# Nanobody substitutions against a Roadblock/LAMTOR2 domain-containing protein

The target was a Roadblock/LAMTOR2 domain-containing protein.

Target sequence: MSEEITGILNSLKSIKGVHGAVLIEKFGLIKGSALPGWVDQEAVAAMVTLILKASQRASKELEQGQFFSAIIESEKGKILFSEIKGSILCIITTKETKLGIINLKLDAASSALEDVI

Starting nanobody, numbered sequentially rather than by an antibody scheme: DVQLVESGGGLVQPGGSLRLSCAASGFTVPIEMMGWFRQAPGKEREFIGSIDTDDGTTFYAVSEKGRFTISRDNSKNTLYLQMNSLRPEDTAVYYCAALVIYGLKASYYWGQGTLVTVSS

Here is the predicted structure of the unmutated complex.
């Protein structure tokens, strides 16, 4: 189970422009990780949880309904969040990565993850 | 000092019910989320569900759908887990957890656990 999740996350990491991926429960605990070795995974999981709480609150307060996904664009890259069956898939990419291509790969990875979580 | 204390565990027959409590004390900043976990002998710790302390939204692991209910009494800073239709495979030590975020630092706090035994 955990090895299958890690395998799927590693396949995402193999996509050009993807630096890493992590699957996080809503409480913020890591279900699987393919992050660079220098990353403090527990700190990232906690920060992702805070961002998701703020995003869910914004969606609710602005009457946009249930939160599905978010994108953070920064000077050096993008961070993409996608809800999957009560967990959050977080992907870190380069600045040049095109969202259209990543969204297609995200859909495939999400389907594979739903089968094993 | 920060403390989470679980209580309410014990021996119960299959099909029975138990209500677990978790008293939180000593927190100097607001708790962001609270949750319940369990660990059966020889198994990894398993997430049961959580509650967002801001708006009371709950989330449950798929495996526990419909049998367990999480609630919180804000006035007493106490988290509850109502467990119904208990089965022998629910036998485990049940842990309360709290997530605190202060600045950009996250801290997880865990209770000592309370044993639930489901047996004929």
């Amino acid at each position: 189970m955990s090895e299958e999740i890690t395998g799927i996350l590693n396949s995402l990491k193999s996509i050009k422009g993807v630096h890493g991926a992590v699957l996080i429960e809503k409480f913020g605990l890591i279900k699987g990780s393919a992050l660079p070795g220098w990353v403090d995974q527990e700190a990232v999981a906690a920060m992702v949880t805070l961002i998701l709480k703020a995003s869910q609150r914004a969606s609710k307060e602005l009457e946009q309904g249930q939160f599905f996904s978010a994108i953070i664009e920064s000077e050096k890259g993008k961070i993409l969040f996608s809800e999957i069956k009560g967990s959050i898939l977080c992907i870190i990419t380069t600045k040049e990565t095109k969202l259209g291509i990543i969204n297609l790969k995200l859909d495939a990875a999400s389907s594979a993850l739903e089968d094993v979580i | 000092d920060v403390q989470l204390v679980e209580s309410g565990g014990g021996l119960v027959q299959p099909g029975g019910s138990l209500r677990l409590s978790c008293a939180a004390s000593g927190f100097t900043v607001p708790i962001e989320m609270m949750g319940w976990f369990r660990q059966a002998p020889g198994k990894e710790r398993e997430f049961i569900g959580s509650i967002d302390t801001d708006d009371g939204t709950t989330f449950y692991a798929v495996s526990e759908k419909g049998r367990f209910t999480i609630s919180r009494d804000n006035s007493k800073n106490t988290l509850y887990l109502q467990m119904n239709s208990l089965r022998p495979e629910d036998t485990a030590v049940y842990y309360c957890a709290a997530l605190v975020i202060y600045g950009l630092k996250a801290s997880y706090y865990w209770g000592q656990g309370t044993l639930v035994t489901v047996s004929s």

All structures and outcomes below were computed, and none was confirmed by experiment.

## 1. A98W

Binder A98, in CDR3, only grazed target F27. With A98W, computed binding stayed about level, and the starting design remained the current lead. The much larger tryptophan still only grazed F27, suggesting that its bulk added little to the interface.

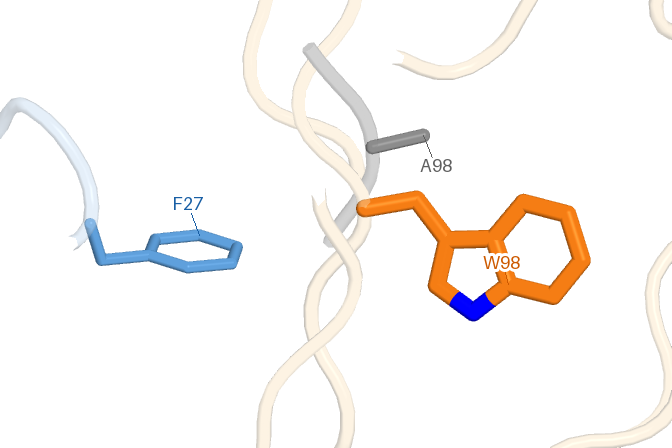
A98W beside target F27, with the old side chain in gray, the new one in orange and the target in blue. Dashes in these pictures mark polar contacts in a single prediction; the description keeps to bonds found in a majority of the models.

## 2. E32D/F59I

Binder E32, in CDR1, formed a salt bridge and a backbone hydrogen bond with target K53, while F59, in CDR2, rested against target G86. E32D/F59I left computed binding essentially unchanged and was not kept. The shorter D32 retained only the hydrogen bond, I59 touched target K26, and binder L104 lost target M47. These changes may have been minor or may have offset one another.

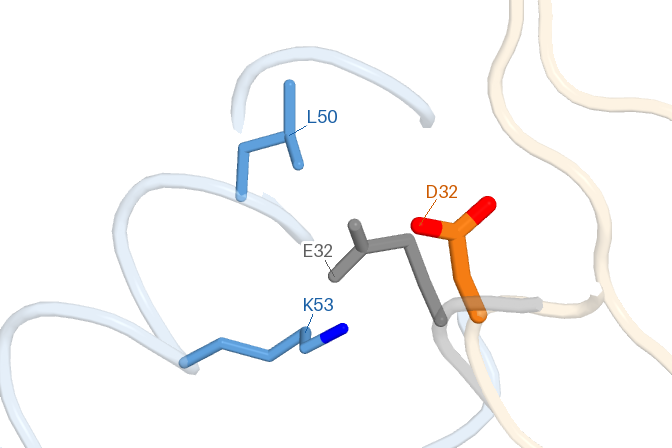
E32D with target L50 and K53.

## 3. A106N

A106N put an amide in place of a CDR3 methyl group that lay against target A46. Computed binding went up sharply, making this the current lead.

N106 kept the A46 contact and hydrogen-bonded to target T49 and the backbone of target G28 and A45. Binder Y108 also gained hydrogen bonds to the backbone of target F27 and L29, although binder D55 lost its salt bridge to target K60. Asparagine can both donate and accept hydrogen bonds, which probably let it engage the target's loop and helix at once.

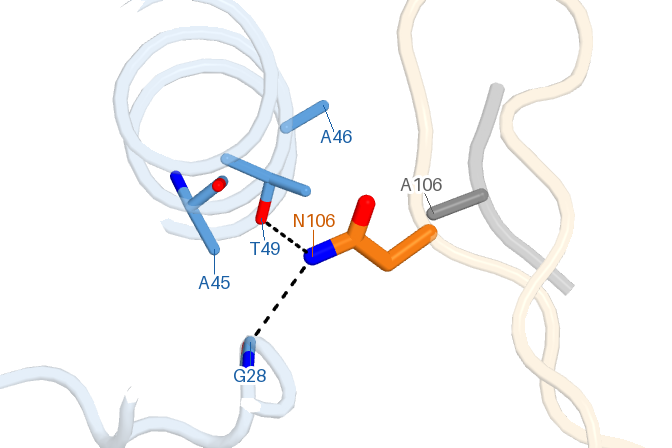
A106N among target G28, A45, A46 and T49, with the old binder laid onto the new pose.

## 4. K105R

Binder K105, in CDR3, brushed target E42 and A46. K105R made no appreciable difference to computed binding, so the current lead stood. The arginine formed a salt bridge with target D40 and leaned on E42, while binder F37 lost target L29. That loss, or the cost of stripping water from charged groups, may have cancelled any benefit.

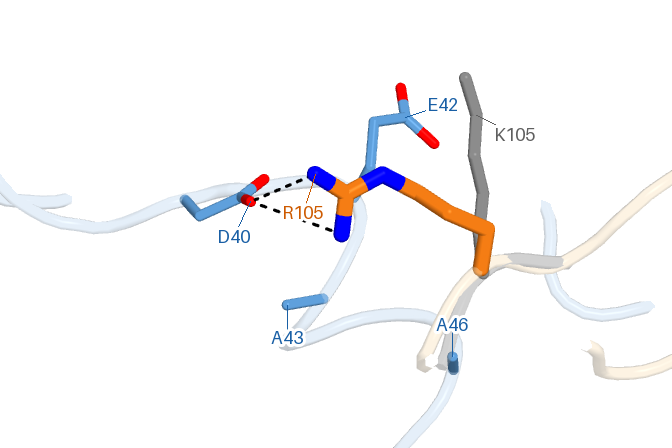
K105R near target D40, E42, A43 and A46.

## 5. L99I

L99I swapped a CDR3 leucine, packed against target F27, for its isomer. Computed binding went down steeply, and leucine stayed. The variant could not be placed reliably on the target, so its contacts were unknown. Isoleucine branches closer to the backbone, and the fit around F27 may have depended on shape as well as hydrophobicity.

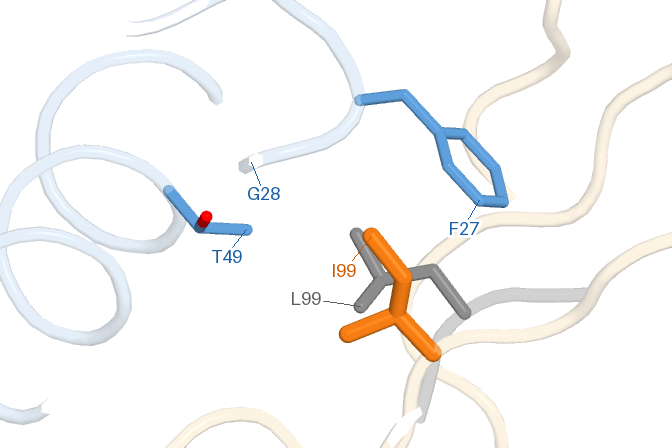
L99I with target F27, G28 and T49.

## 6. G35E

Binder G35, in CDR1, made only glancing contact with target F27. G35E caused a large drop in computed binding and was discarded. No dependable model of the complex emerged. Glutamate plausibly brought both bulk and an unpaired charge into a tight space beside the aromatic ring.

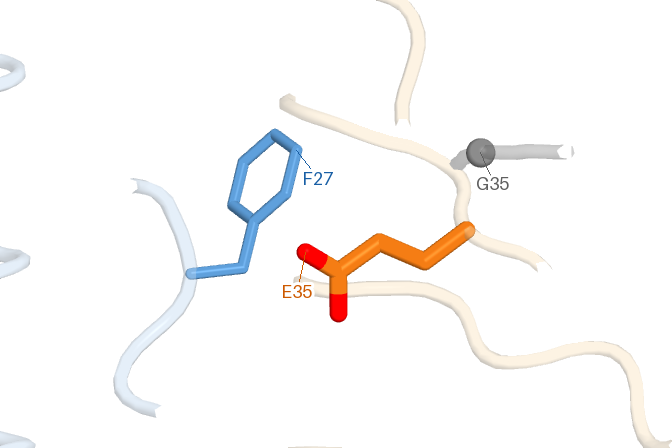
G35E beside target F27.

## 7. N106H

N106H replaced the binder asparagine that touched target A46 and hydrogen-bonded to G28, A45 and T49. Computed binding fell far below that of the current lead, and the binding arrangement became uncertain. Histidine can also form hydrogen bonds, but its larger ring probably could not match the amide's geometry.

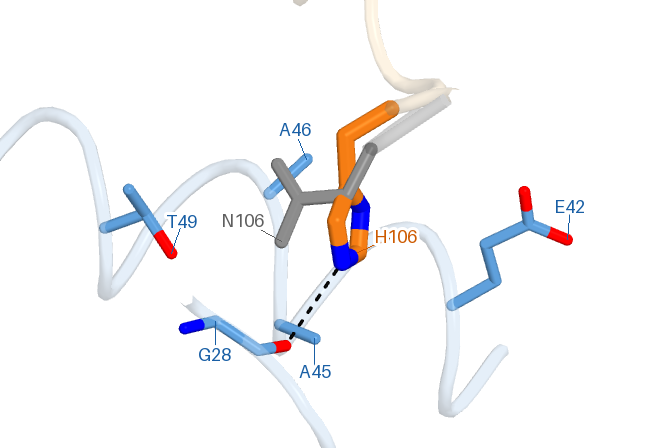
N106H among target G28, A45, A46 and T49.

## 8. T57Y/F59H

In CDR2, T57 lightly touched target K60, and F59 lay against target K26 and G86. Computed binding held roughly steady with T57Y/F59H, and neither substitution was carried forward. Y57 reached target Q56, while H59 kept both of the phenylalanine's partners. This part of the interface appeared tolerant of change, and an added contact did not guarantee a gain.

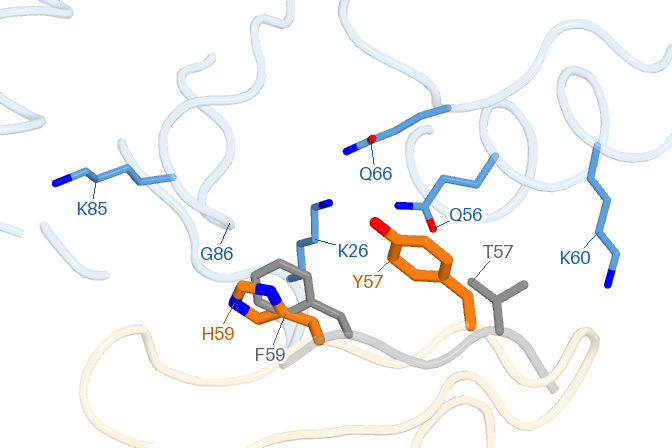
T57Y/F59H near target K26, Q56, K60 and G86.

## 9. D52E/D54Y

The CDR2 aspartates D52 and D54 each formed a salt bridge with target K53. D52E/D54Y sent computed binding down sharply, so both aspartates stayed.

E52 kept its bridge, but Y54 rested on target R57 instead. Binder E32 lost its backbone hydrogen bond to K53, while binder D55 regained its bridge to target K60. Disruption of the acidic cluster around K53 was a likely cause, though neither substitution was tested alone.

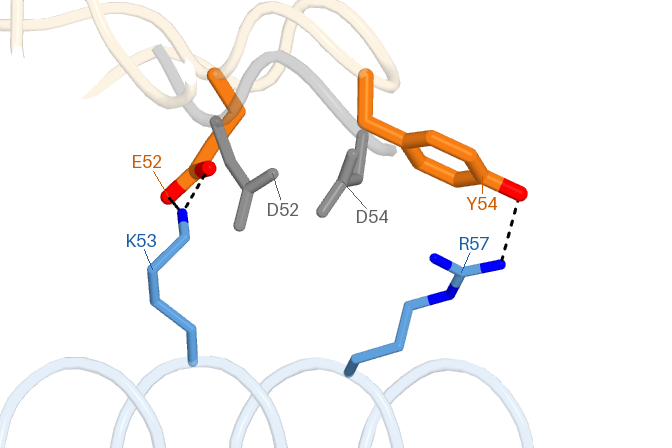
D52E/D54Y with target K53 and R57.

## 10. S50D/L104D

Binder S50, in CDR2, sat against target F27, and L104, in CDR3, against target M47. Computed binding went down heavily with S50D/L104D, and the pair was dropped.

D50 still touched F27 and formed a salt bridge with target K26, but D104 had no lasting partner. The binder shifted, and its E32 and D54 lost their bridges to target K53, with E32 pairing with target R57 instead. Either new charge could have been unfavorable beside a nonpolar surface.

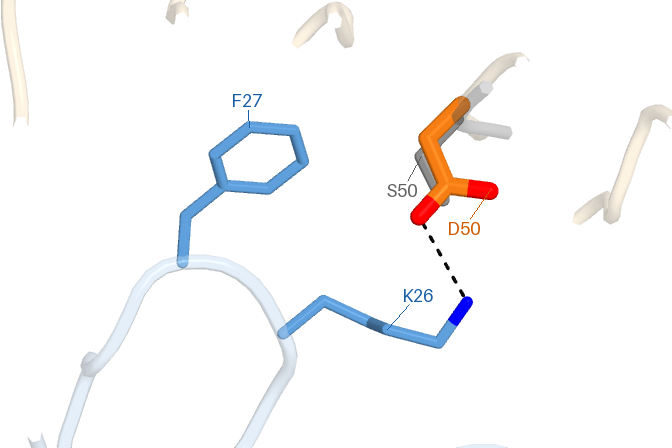
S50D beside target K26 and F27.

## 11. N106F

N106F placed a nonpolar ring where the binder's amide had hydrogen-bonded to target G28, A45 and T49. The result was a steep fall in computed binding, and asparagine was retained. The complex could not be modelled with confidence. Phenylalanine lacks the amide's hydrogen-bonding groups and, like histidine, was probably too bulky here.

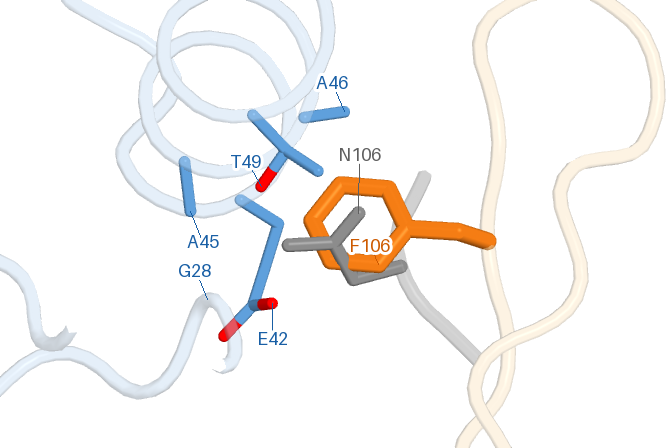
N106F laid onto the earlier design's pose, near target G28, A45, A46 and T49.

## 12. M33D

Binder M33, in CDR1, nestled against target F27. After M33D, computed binding went down a long way, leaving the current lead in place. There was no trustworthy pose to inspect, but a short, charged side chain was presumably a poor replacement for methionine against an aromatic ring.

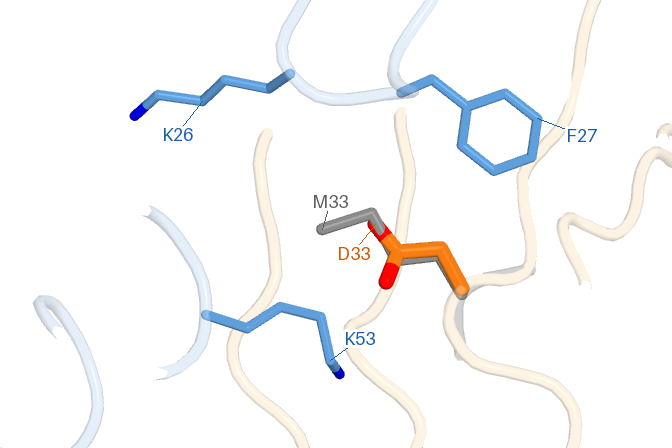
M33D laid onto the earlier design's pose, near target K26, F27 and K53.

## 13. M33I

M33I exchanged the same methionine beside target F27 for a branched hydrophobic residue. Computed binding again dropped sharply, and methionine stayed. I33 touched target F27 and K53, but binder F37 lost target L29 and binder S50 lost F27. Hydrophobicity alone seemed insufficient, perhaps because methionine's flexible, unbranched chain let its neighbors settle against the target loop.

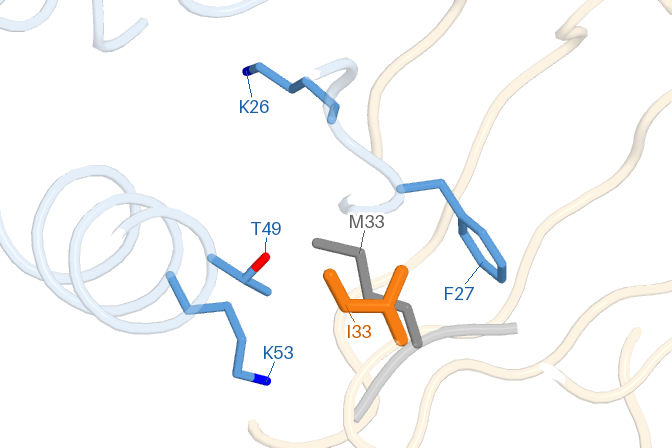
M33I with target K26, F27, T49 and K53.

## 14. M33W/S50F

Binder M33 and S50 both contacted target F27, and M33W/S50F made both aromatic. Computed binding went down by a wide margin, so neither substitution was kept. The variant had no convincing placement on the target. The large rings may have crowded the space for F27, though their separate effects were unknown.

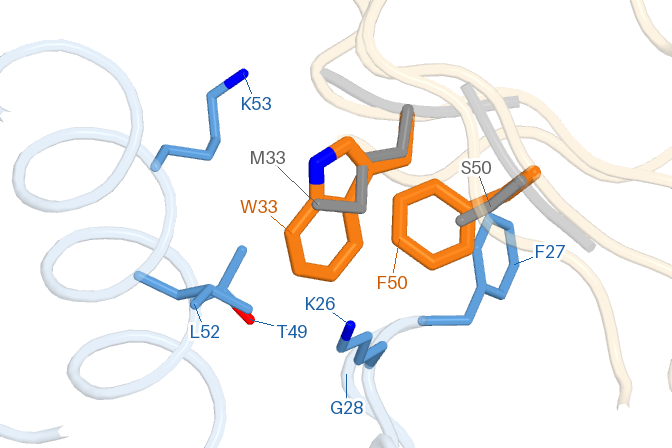
M33W/S50F near target K26, F27, G28 and K53.

## 15. E32Y/D54E

Binder E32 and D54 both formed salt bridges with target K53, and E32 also packed against it and made a backbone hydrogen bond. E32Y/D54E lowered computed binding greatly and was set aside.

Y32 lay against target L50 and K53 without those polar bonds. E54 bridged to target K53 and R57, and binder D55 to target K60. The new salt bridges may not have compensated for losing E32, but the paired change left the cause unresolved.

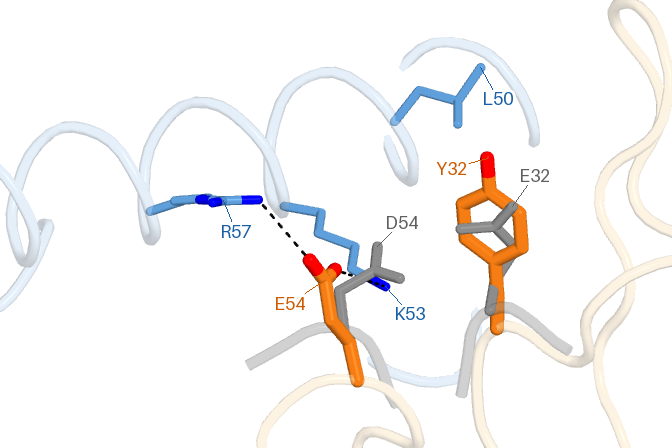
E32Y/D54E with target L50, K53 and R57.

## 16. G103R/K105R

In CDR3, G103 had no consistent target contact, and K105 only skimmed target E42 and A46. With G103R/K105R, computed binding went up, and both substitutions joined N106 in the current lead.

R105 formed a salt bridge with target D40 and packed against E42, as in step 4, while R103 found no stable partner. Since K105R alone had been neutral, G103R seemed to matter, by itself or together with R105. The contacts did not explain how.

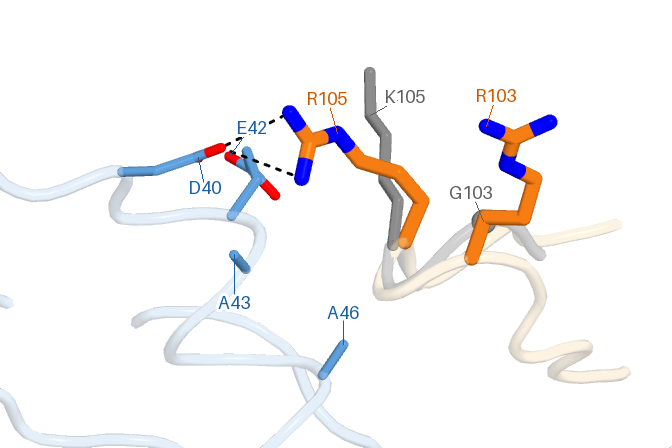
G103R/K105R near target D40, E42, A43 and A46.

## 17. N106A

In the current lead, binder N106 hydrogen-bonded to the backbone of target G28 and rested on A46. Restoring alanine with N106A drove computed binding down sharply, so N106 stayed.

The alanine only brushed target E42 and A46. Binder I101 gained contact with A46, but binder E32, L104 and R105 lost packing against target K53, A43 and E42, respectively. Together with step 3, this suggested that the amide helped seat the wider interface.

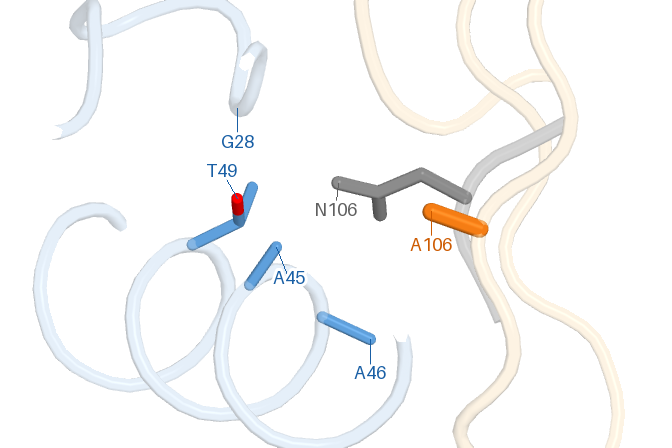
N106A among target G28, A45, A46 and T49.

## 18. S50G

S50G removed the small polar CDR2 side chain that touched target F27. Computed binding went up, and the variant became the current lead.

G50 made no persistent target contact itself. Binder F59 gained target F27 while losing G86, and binder framework residue V62 reached target K85. Removing the serine probably made room for the phenylalanines to meet. The drops with aspartate and phenylalanine at position 50 fitted that reading, although each came with another substitution.

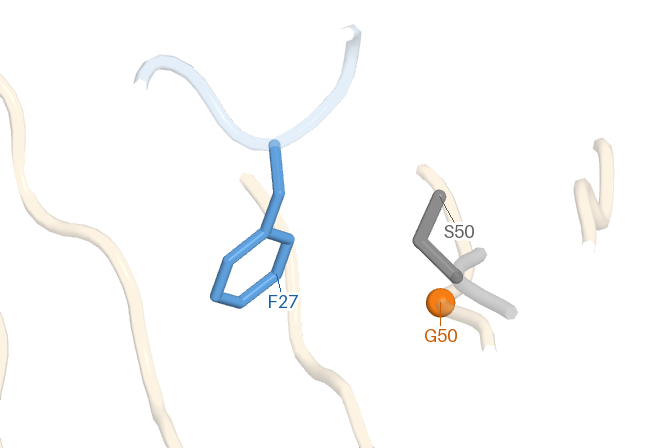
S50G beside target F27.

## The final design and what the predictions favored

The best design carried S50G/G103R/K105R/A106N. Its computed binding was far above that of the start, and its interface was predicted with moderate confidence.

Final sequence: DVQLVESGGGLVQPGGSLRLSCAASGFTVPIEMMGWFRQAPGKEREFIGGIDTDDGTTFYAVSEKGRFTISRDNSKNTLYLQMNSLRPEDTAVYYCAALVIYRLRNSYYWGQGTLVTVSS

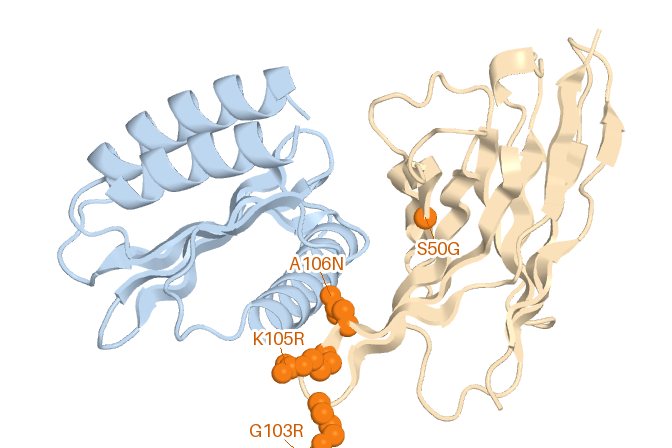
The final complex, with the target in pale blue, the binder in pale orange and side chains that differ from the start as orange spheres.

The predictions favored a closely fitted, nonpolar pocket for target F27, lined by binder M33, F37, F47, F59, A97, L99 and Y108. Shape mattered: methionine at 33 and leucine at 99 fared far better than isoleucine, and glycine was the best residue tried at 35 and 50.

Between the target's loop and helix, they favored a compact amide at binder position 106, hydrogen-bonding to target G28 and T49, with binder Y108 bonding to the loop backbone. Around target K53, they favored the acidic cluster of binder E32, D52 and D54. Arginines at binder positions 103 and 105 helped when introduced together, with R105 pairing with target D40.

The changes to avoid, by these predictions, were added charge, bulk or altered branching in the F27 pocket, a ring or alanine at binder position 106, and paired substitutions that traded an acid facing K53 for an aromatic residue.